# Tuning a minibinder against a CRISPR-associated endoribonuclease

The target is a bacterial CRISPR-associated endoribonuclease, an RNA-cutting enzyme. Its site comprised a helix and an exposed strand edge, which a 66-residue minibinder met with a helix and strand of its own. Nothing here was measured: all structures and binding outcomes were computed.

Target sequence: MRVKITLQFPGQLIVPVHHFELLHGLIYASIRNEQYREHLHNEGYKYENRNFKGFCFSRLQGKHTASEGKLTFSSPVSFLFSTCDEQLMKELVSSLFTKDYVMIGHQRTTVLSVEQIEEKISERMRIRFLTPVTMYSTFMHNDKRKTYFYAPTEDDFSELIAANARKKYEAIFGQDPLDRTLTLTPLDKRHPKQVIFSFKKTIIKGWLGEFILQGDLELLKLVYDVGLGAKSSNGAGLFTVANHLDTKAEM

Starting binder: MKHERSLPFTLRISDDGSSRRVELVVTNSKGEVTEEVIEYDIANAKPGKKRLRKAIDRMLDLYRND

Predicted complex (target, then binder):
Amino acid sequence: MRVKITLQFPGQLIVPVHHFELLHGLIYASIRNEQYREHLHNEGYKYENRNFKGFCFSRLQGKHTASEGKLTFSSPVSFLFSTCDEQLMKELVSSLFTKDYVMIGHQRTTVLSVEQIEEKISERMRIRFLTPVTMYSTFMHNDKRKTYFYAPTEDDFSELIAANARKKYEAIFGQDPLDRTLTLTPLDKRHPKQVIFSFKKTIIKGWLGEFILQGDLELLKLVYDVGLGAKSSNGAGLFTVANHLDTKAEM
Amino acid sequence: MKHERSLPFTLRISDDGSSRRVELVVTNSKGEVTEEVIEYDIANAKPGKKRLRKAIDRMLDLYRND
Repeated sequence: MRVKITLQFPGQLIVPVHHFELLHGLIYASIRNEQYREHLHNEGYKYENRNFKGFCFSRLQGKHTASEGKLTFSSPVSFLFSTCDEQLMKELVSSLFTKDYVMIGHQRTTVLSVEQIEEKISERMRIRFLTPVTMYSTFMHNDKRKTYFYAPTEDDFSELIAANARKKYEAIFGQDPLDRTLTLTPLDKRHPKQVIFSFKKTIIKGWLGEFILQGDLELLKLVYDVGLGAKSSNGAGLFTVANHLDTKAEM
Repeated sequence: MKHERSLPFTLRISDDGSSRRVELVVTNSKGEVTEEVIEYDIANAKPGKKRLRKAIDRMLDLYRND
């Protein structure tokens, strides 16, 4: 399920250009059940040494000006939130409408509306990333942790994205994905736009633009709800559907 | 039967300084509209918030069960 959350506030809302951490904090603060919140934050949906959280979200959208690494929004602002977890959606929506205010960092807002976003998912789509898709590997070099971020044009990118999606499927549904898989490739006429952003002082490289996403329908529905690639619960990998494509034309 | 269609829902809040009004609208797969309005005094909000939470749970259950 995906929703558009609209927030209102007096005066102006000032945030860093990269404010995923503030929205991540808002989401977790909205979970009233302390045991569920701590479980989701610390454990979530496990696959081997990975913990998936079962949600993704966009940046703030609204009328704003930009200066010196900050955005200054006029009221209202909105963002997208998407999850496969019904309990999480219930906790979030109930909290937004029963609390006196909702915090973005140290700034008070109140909910104006929550609206469901209805999008049809098919086996082959042209998609657009609203938040950067990222996929990386880590390794040790001279006793220091190094991170390699894969570009969408590299041969391994789509296979790593597919492997990540299959791990999410197994972690969330508790079932072997069997032969379920997907492919993610840049649109031939568009070069992916590299974006560098931060979350909790970690520098992340990701890509925006339009892509062809195709594969198993259940796996595609899942990654629409939880995001594609790494760091999806930290604000990465949220996409929208631009077009539906004929699967037979691409044999 | 399992439905793959997402149901549209909307929650909208309006306040007049002393009372809060929340409008909940759900349209099911048959095109049937369910509308509920929860209104309560801000100064005595606890019973109203309890009713609102139950209404939100019902709305989301209609989404799941359609």

Each variant was built from, and compared with, the parent sequence, meaning the best design up to that point. Replacements always refer to the binder.

## 1. Leu52 to Glu, Arg64 to Tyr

In the binder's helix, Leu52 rested against target Phe97 and Thr98, while Arg64 formed a salt bridge with target Glu86. Replacing both was predicted to impair binding severely, and the parent stayed. No reliable pose emerged. Burying a charge and losing a salt bridge could each have contributed.

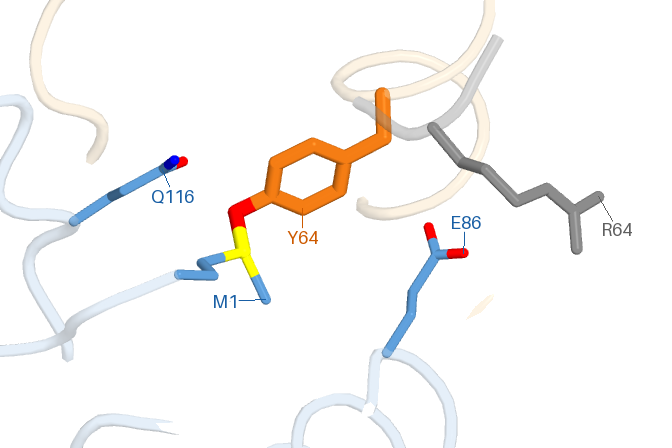
Arg64 to Tyr near target Met1, Glu86 and Gln116, with the old side chain gray, the new one orange and target residues blue. Here and below, any dashes link polar atoms that lie close in one sampled model; the discussion ignores those that don't recur across predictions.

## 2. Asp57 to Phe

Asp57, also in the helix, only grazed target Lys90. This replacement was predicted to improve binding and was carried forward. Phe57 lay against target Lys90 and Ser94, where its ring probably benefited from covering the lysine's nonpolar stem.

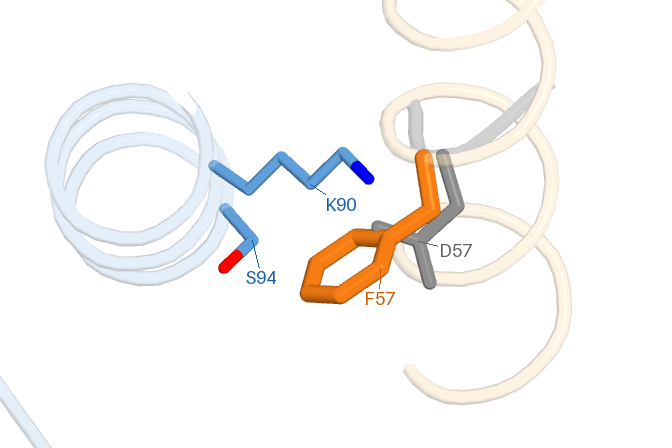
Asp57 to Phe beside target Lys90 and Ser94.

## 3. Pro8 to Leu

Pro8, in the binder's first strand, brushed target Gln116 and Glu118. Predicted binding was essentially unchanged, so proline remained. Leucine was equally peripheral, although binder Leu7 gained a backbone hydrogen bond to target Gln116.

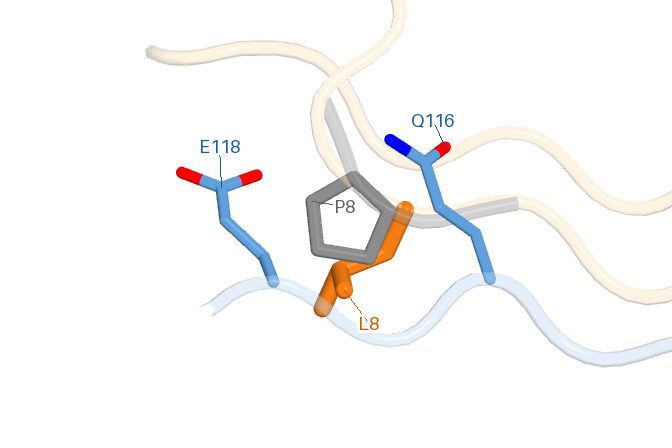
Pro8 to Leu near target Gln116 and Glu118.

## 4. Arg12 to Ala, Ile13 to Val

Along that strand, Arg12 leaned on target Ser113, and Ile13 touched target Phe97 while pairing backbones with Leu112. The smaller residues made little difference to predicted binding and were not kept. Ala12 made only glancing contacts, but Val13 preserved both interactions, suggesting that backbone pairing mattered more than side-chain length here.

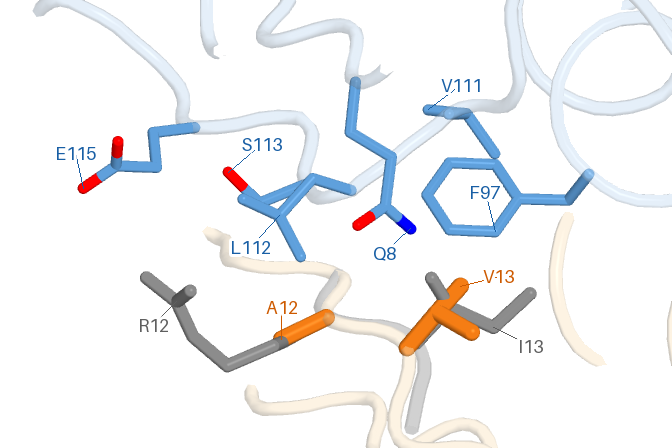
Arg12 to Ala and Ile13 to Val near target Phe97, Leu112 and Ser113.

## 5. Leu60 to Asn

From the helix, Leu60 nestled among target Met1, Met89 and Lys90. Asparagine was predicted to impair binding and was discarded. It made scant contact, and binder Ile56 lost touch with target Phe97. A short polar group probably suited this greasy patch poorly.

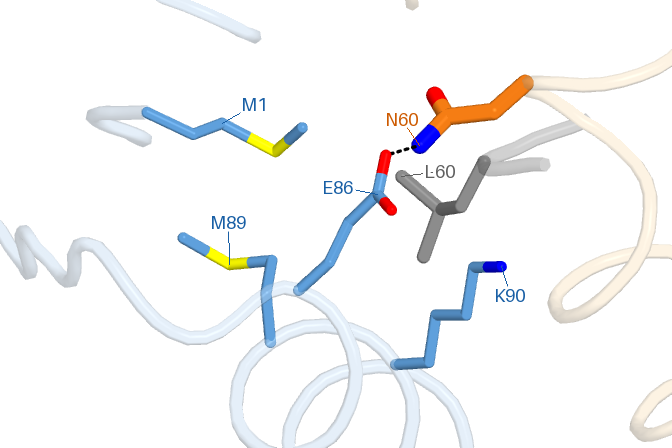
Leu60 to Asn among target Met1, Glu86, Met89 and Lys90.

## 6. Leu60 to Arg

The same leucine, against the two target methionines and Lys90, next became arginine. Binding was again predicted to be impaired, so Leu60 stayed. Arg60 formed a salt bridge with target Glu86, but the nonpolar packing disappeared, as did the bridge from binder Asp61 to target Lys90. The new ion pair apparently could not repay those losses.

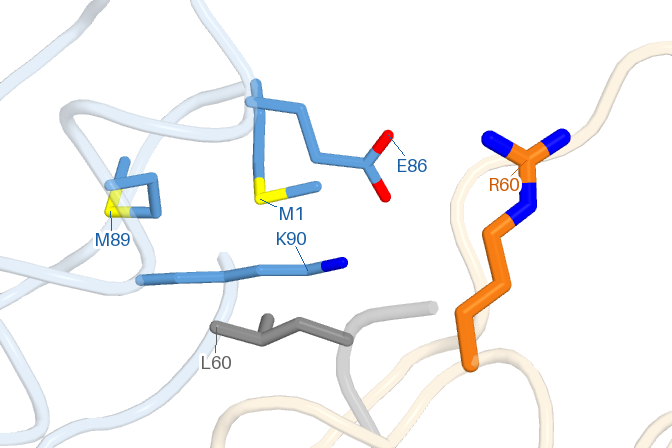
Leu60 to Arg among target Met1, Glu86, Met89 and Lys90.

## 7. Lys54 to Glu, Tyr63 to Phe

In the helix, Lys54 had no lasting target contact, while Tyr63 lay against target Met1 and Gln116 and hydrogen-bonded to the latter. The pair was predicted to improve binding and entered the parent sequence. Phe63 kept the packing without the hydrogen bond, suggesting that the ring sufficed. Glu54 stayed clear of the target, and binder Arg20 gained a hydrogen bond to the backbone of target Phe97. Neither replacement could be credited alone.

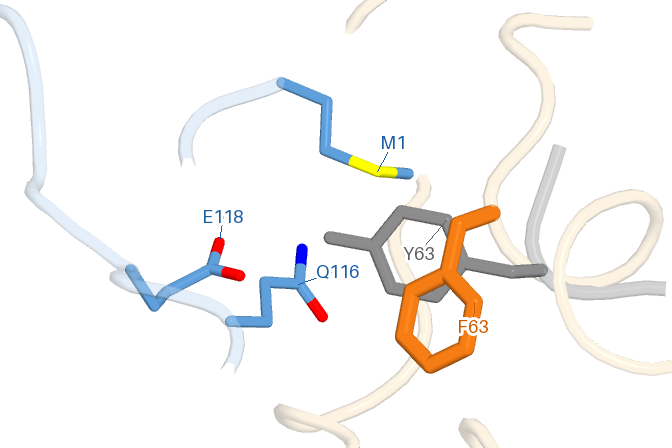
Tyr63 to Phe near target Met1, Gln116 and Glu118.

## 8. Pro8 to Leu, Leu11 to Val, Pro47 to Lys

Pro8 now touched target Glu118, strand residue Leu11 contacted target Phe97 and paired backbones with Val114, and helical Pro47 had no steady partner. Together, the replacements were predicted to improve binding, and all were retained. Leu8 added contact with target Gln116, Val11 kept its predecessor's interactions, and Lys47 remained unengaged. Binder Arg12 gained a salt bridge with target Glu115. Since Leu8 alone had been neutral earlier, the benefit may have depended on the other replacements.

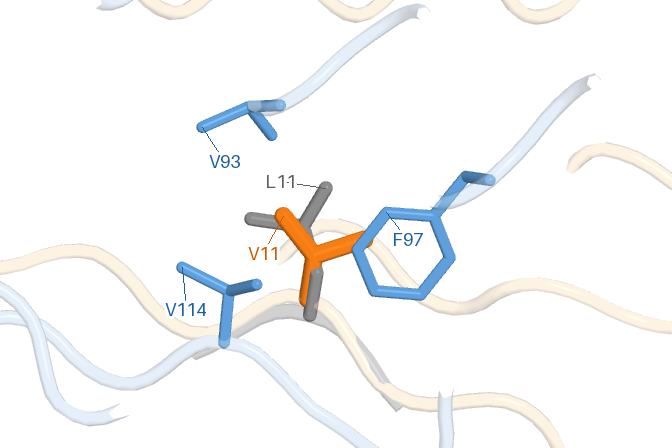
Leu11 to Val near target Val93, Phe97 and Val114.

## 9. Val11 to Gly

Val11 sat against target Phe97 and paired backbones with Val114. Removing its side chain was predicted to impair binding, so valine stayed. Gly11 kept the pairing but lost the packing, and binder Phe9 moved from target Met1, Val3 and Gln116 to Val93 and Phe97. Glycine probably left a gap and loosened the strand.

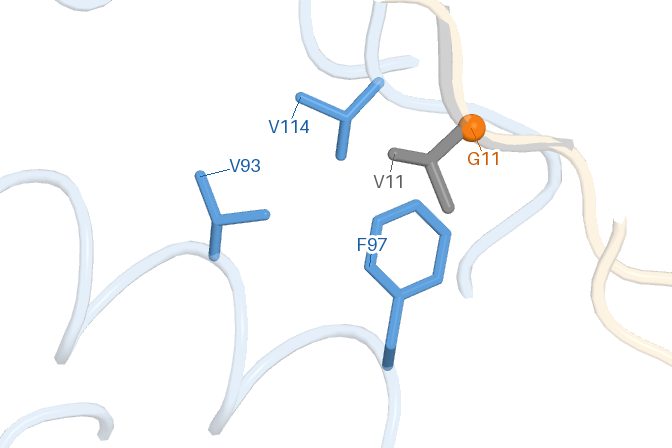
Val11 to Gly near target Val93, Phe97 and Val114.

## 10. Thr34 to His

Thr34, in the binder's third strand, made no consistent target contact. Histidine was predicted to improve binding and was adopted. It stayed away from the target too, yet the pose shifted and the strand pairing slid by two residues. Binder Leu7, Phe9 and Val11 now paired with target Gln116, Val114 and Leu112, respectively. The contacts did not explain how His34 caused this.

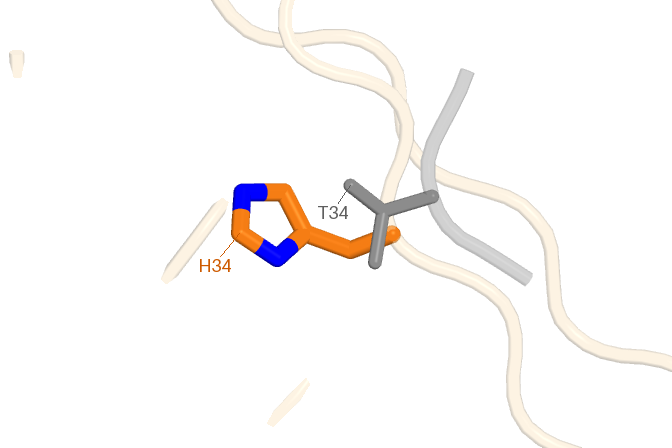
Thr34 to His, with no target residue close enough to draw.

## 11. Leu8 to Val, Val11 to Ile, Leu60 to Ile

Leu8 touched target Glu115; Val11 met target Phe97, Val111 and Leu112; and Leu60 contacted target Met1 and Lys90. This variant was predicted to impair binding and was dropped. Val8 moved to target Glu118, Ile11 paired with Val114, and Ile60 met Met89, Lys90 and Val93. The strand had slipped back to its earlier alignment, which may have caused the decline.

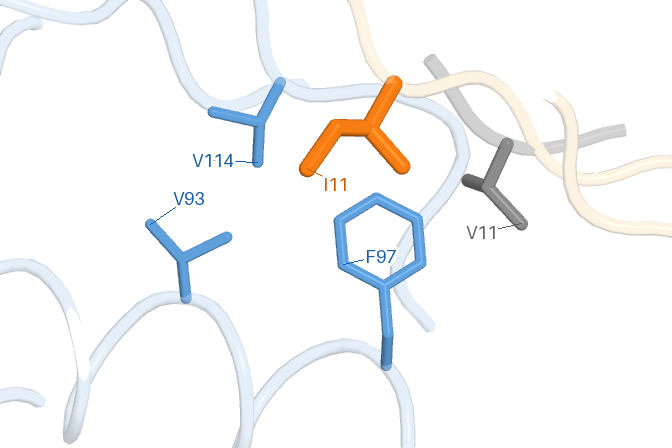
Val11 to Ile near target Val93, Phe97 and Val114, with the old binder laid onto the new pose.

## 12. Phe9 to Tyr, Arg64 to Tyr

Phe9 lay against target Val93 and Phe97 and paired backbones with Val114, while Arg64 touched target Met1 and bridged to Glu86. A large impairment of binding was predicted, leaving the parent in place. Tyr9 moved to target Val3 and Gln116, restoring the earlier alignment. Tyr64 touched target Met1, Glu86 and Met89 but formed no salt bridge. Both variants containing Tyr64 fared very poorly, though neither isolated it.

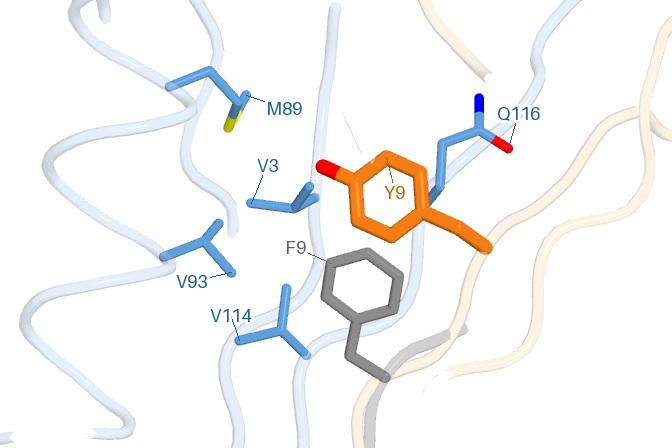
Phe9 to Tyr near target Val3, Val93 and Gln116, with the old binder laid onto the new pose.

## 13. Val11 to Leu, Glu23 to Arg

Val11 contacted target Phe97, Val111 and Leu112, whereas Glu23, in the second strand, had no steady partner. These replacements were predicted to improve binding, and both were kept. Leu11 held onto target Phe97, Val111 and the Leu112 backbone. Arg23 made no lasting contact, but binder Arg20 switched its hydrogen bond from the backbone of target Phe97 to that of Asp100. Better packing or altered charge might have helped.

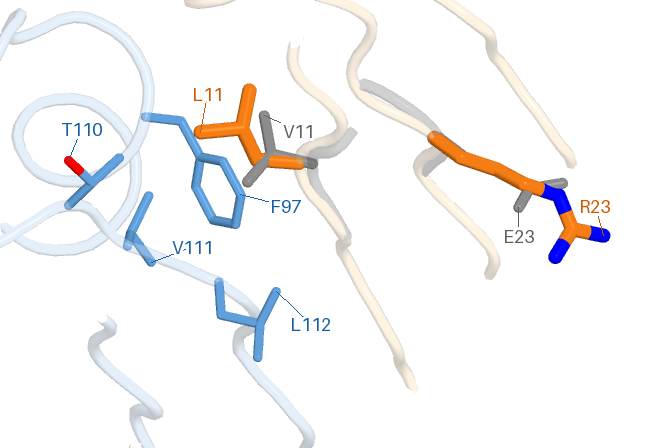
Val11 to Leu and Glu23 to Arg, shown with target Phe97, Thr110, Val111 and Leu112.

## 14. Leu11 to Phe, Phe63 to Tyr

Leu11 touched target Phe97 and Val111, and Phe63 covered target Met1 and Gln116. The variant was predicted to impair binding greatly and was set aside. Tyr63 regained its hydrogen bond to target Gln116, but Phe11 shifted to Val93 and Phe97 and paired with Val114. Binder Arg5 lost its salt bridge with target Glu118, and binder Arg20 its hydrogen bonds to the target loop. The ring at position 11 may have been too bulky for the parent's alignment.

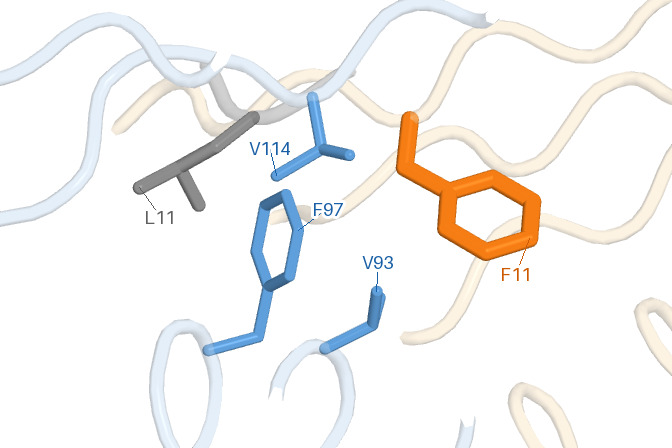
Leu11 to Phe near target Val93, Phe97 and Val114, with the old binder laid onto the new pose.

## 15. Arg64 to Lys

Arg64 formed its salt bridge with target Glu86. With lysine, predicted binding stayed about level, and arginine was retained. Lys64 made the same bridge, suggesting that either positive side chain could serve.

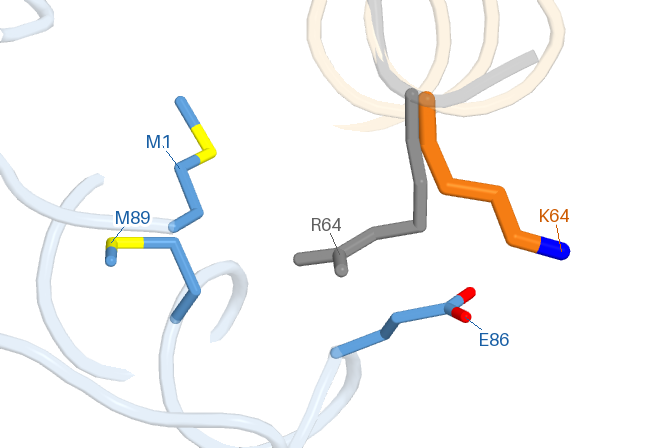
Arg64 to Lys near target Met1, Glu86 and Met89.

## What this target wants from a binder

The best design was variant 13, confidently modelled and predicted to bind far better than the start. It carried new residues Leu8, Arg23, His34, Lys47, Glu54, Phe57 and Phe63.

Final binder: MKHERSLLFTLRISDDGSSRRVRLVVTNSKGEVHEEVIEYDIANAKKGKKRLREAIFRMLDLFRND

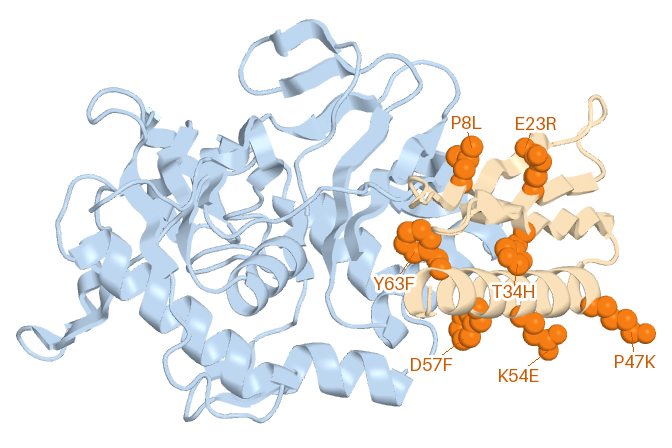
The final complex, with the target pale blue, the binder pale orange and side chains that differ from the start as orange spheres.

The predictions favored a strand pairing binder positions 7, 9 and 11 with target Gln116, Val114 and Leu112. Target Phe97 anchored a nonpolar cluster of binder Phe9, Leu11, Val22, Leu52 and Ile56. Position 11 suited leucine or valine, while the binder's helix suited phenylalanine at 57 and 63 and leucine at 60. Around this core, binder Arg5, Lys49, Arg53 and Asp61 met opposite charges at target Glu118, Asp100, Glu91 and Lys90, and either arginine or lysine at 64 served target Glu86.

The predictions disfavored glycine at 11 and polar or charged residues at 60. Glu52, Tyr9, Phe11 and Tyr64 also warranted caution, although each appeared only alongside another replacement. Once the newer strand alignment was established, every variant that undid it was predicted to impair binding.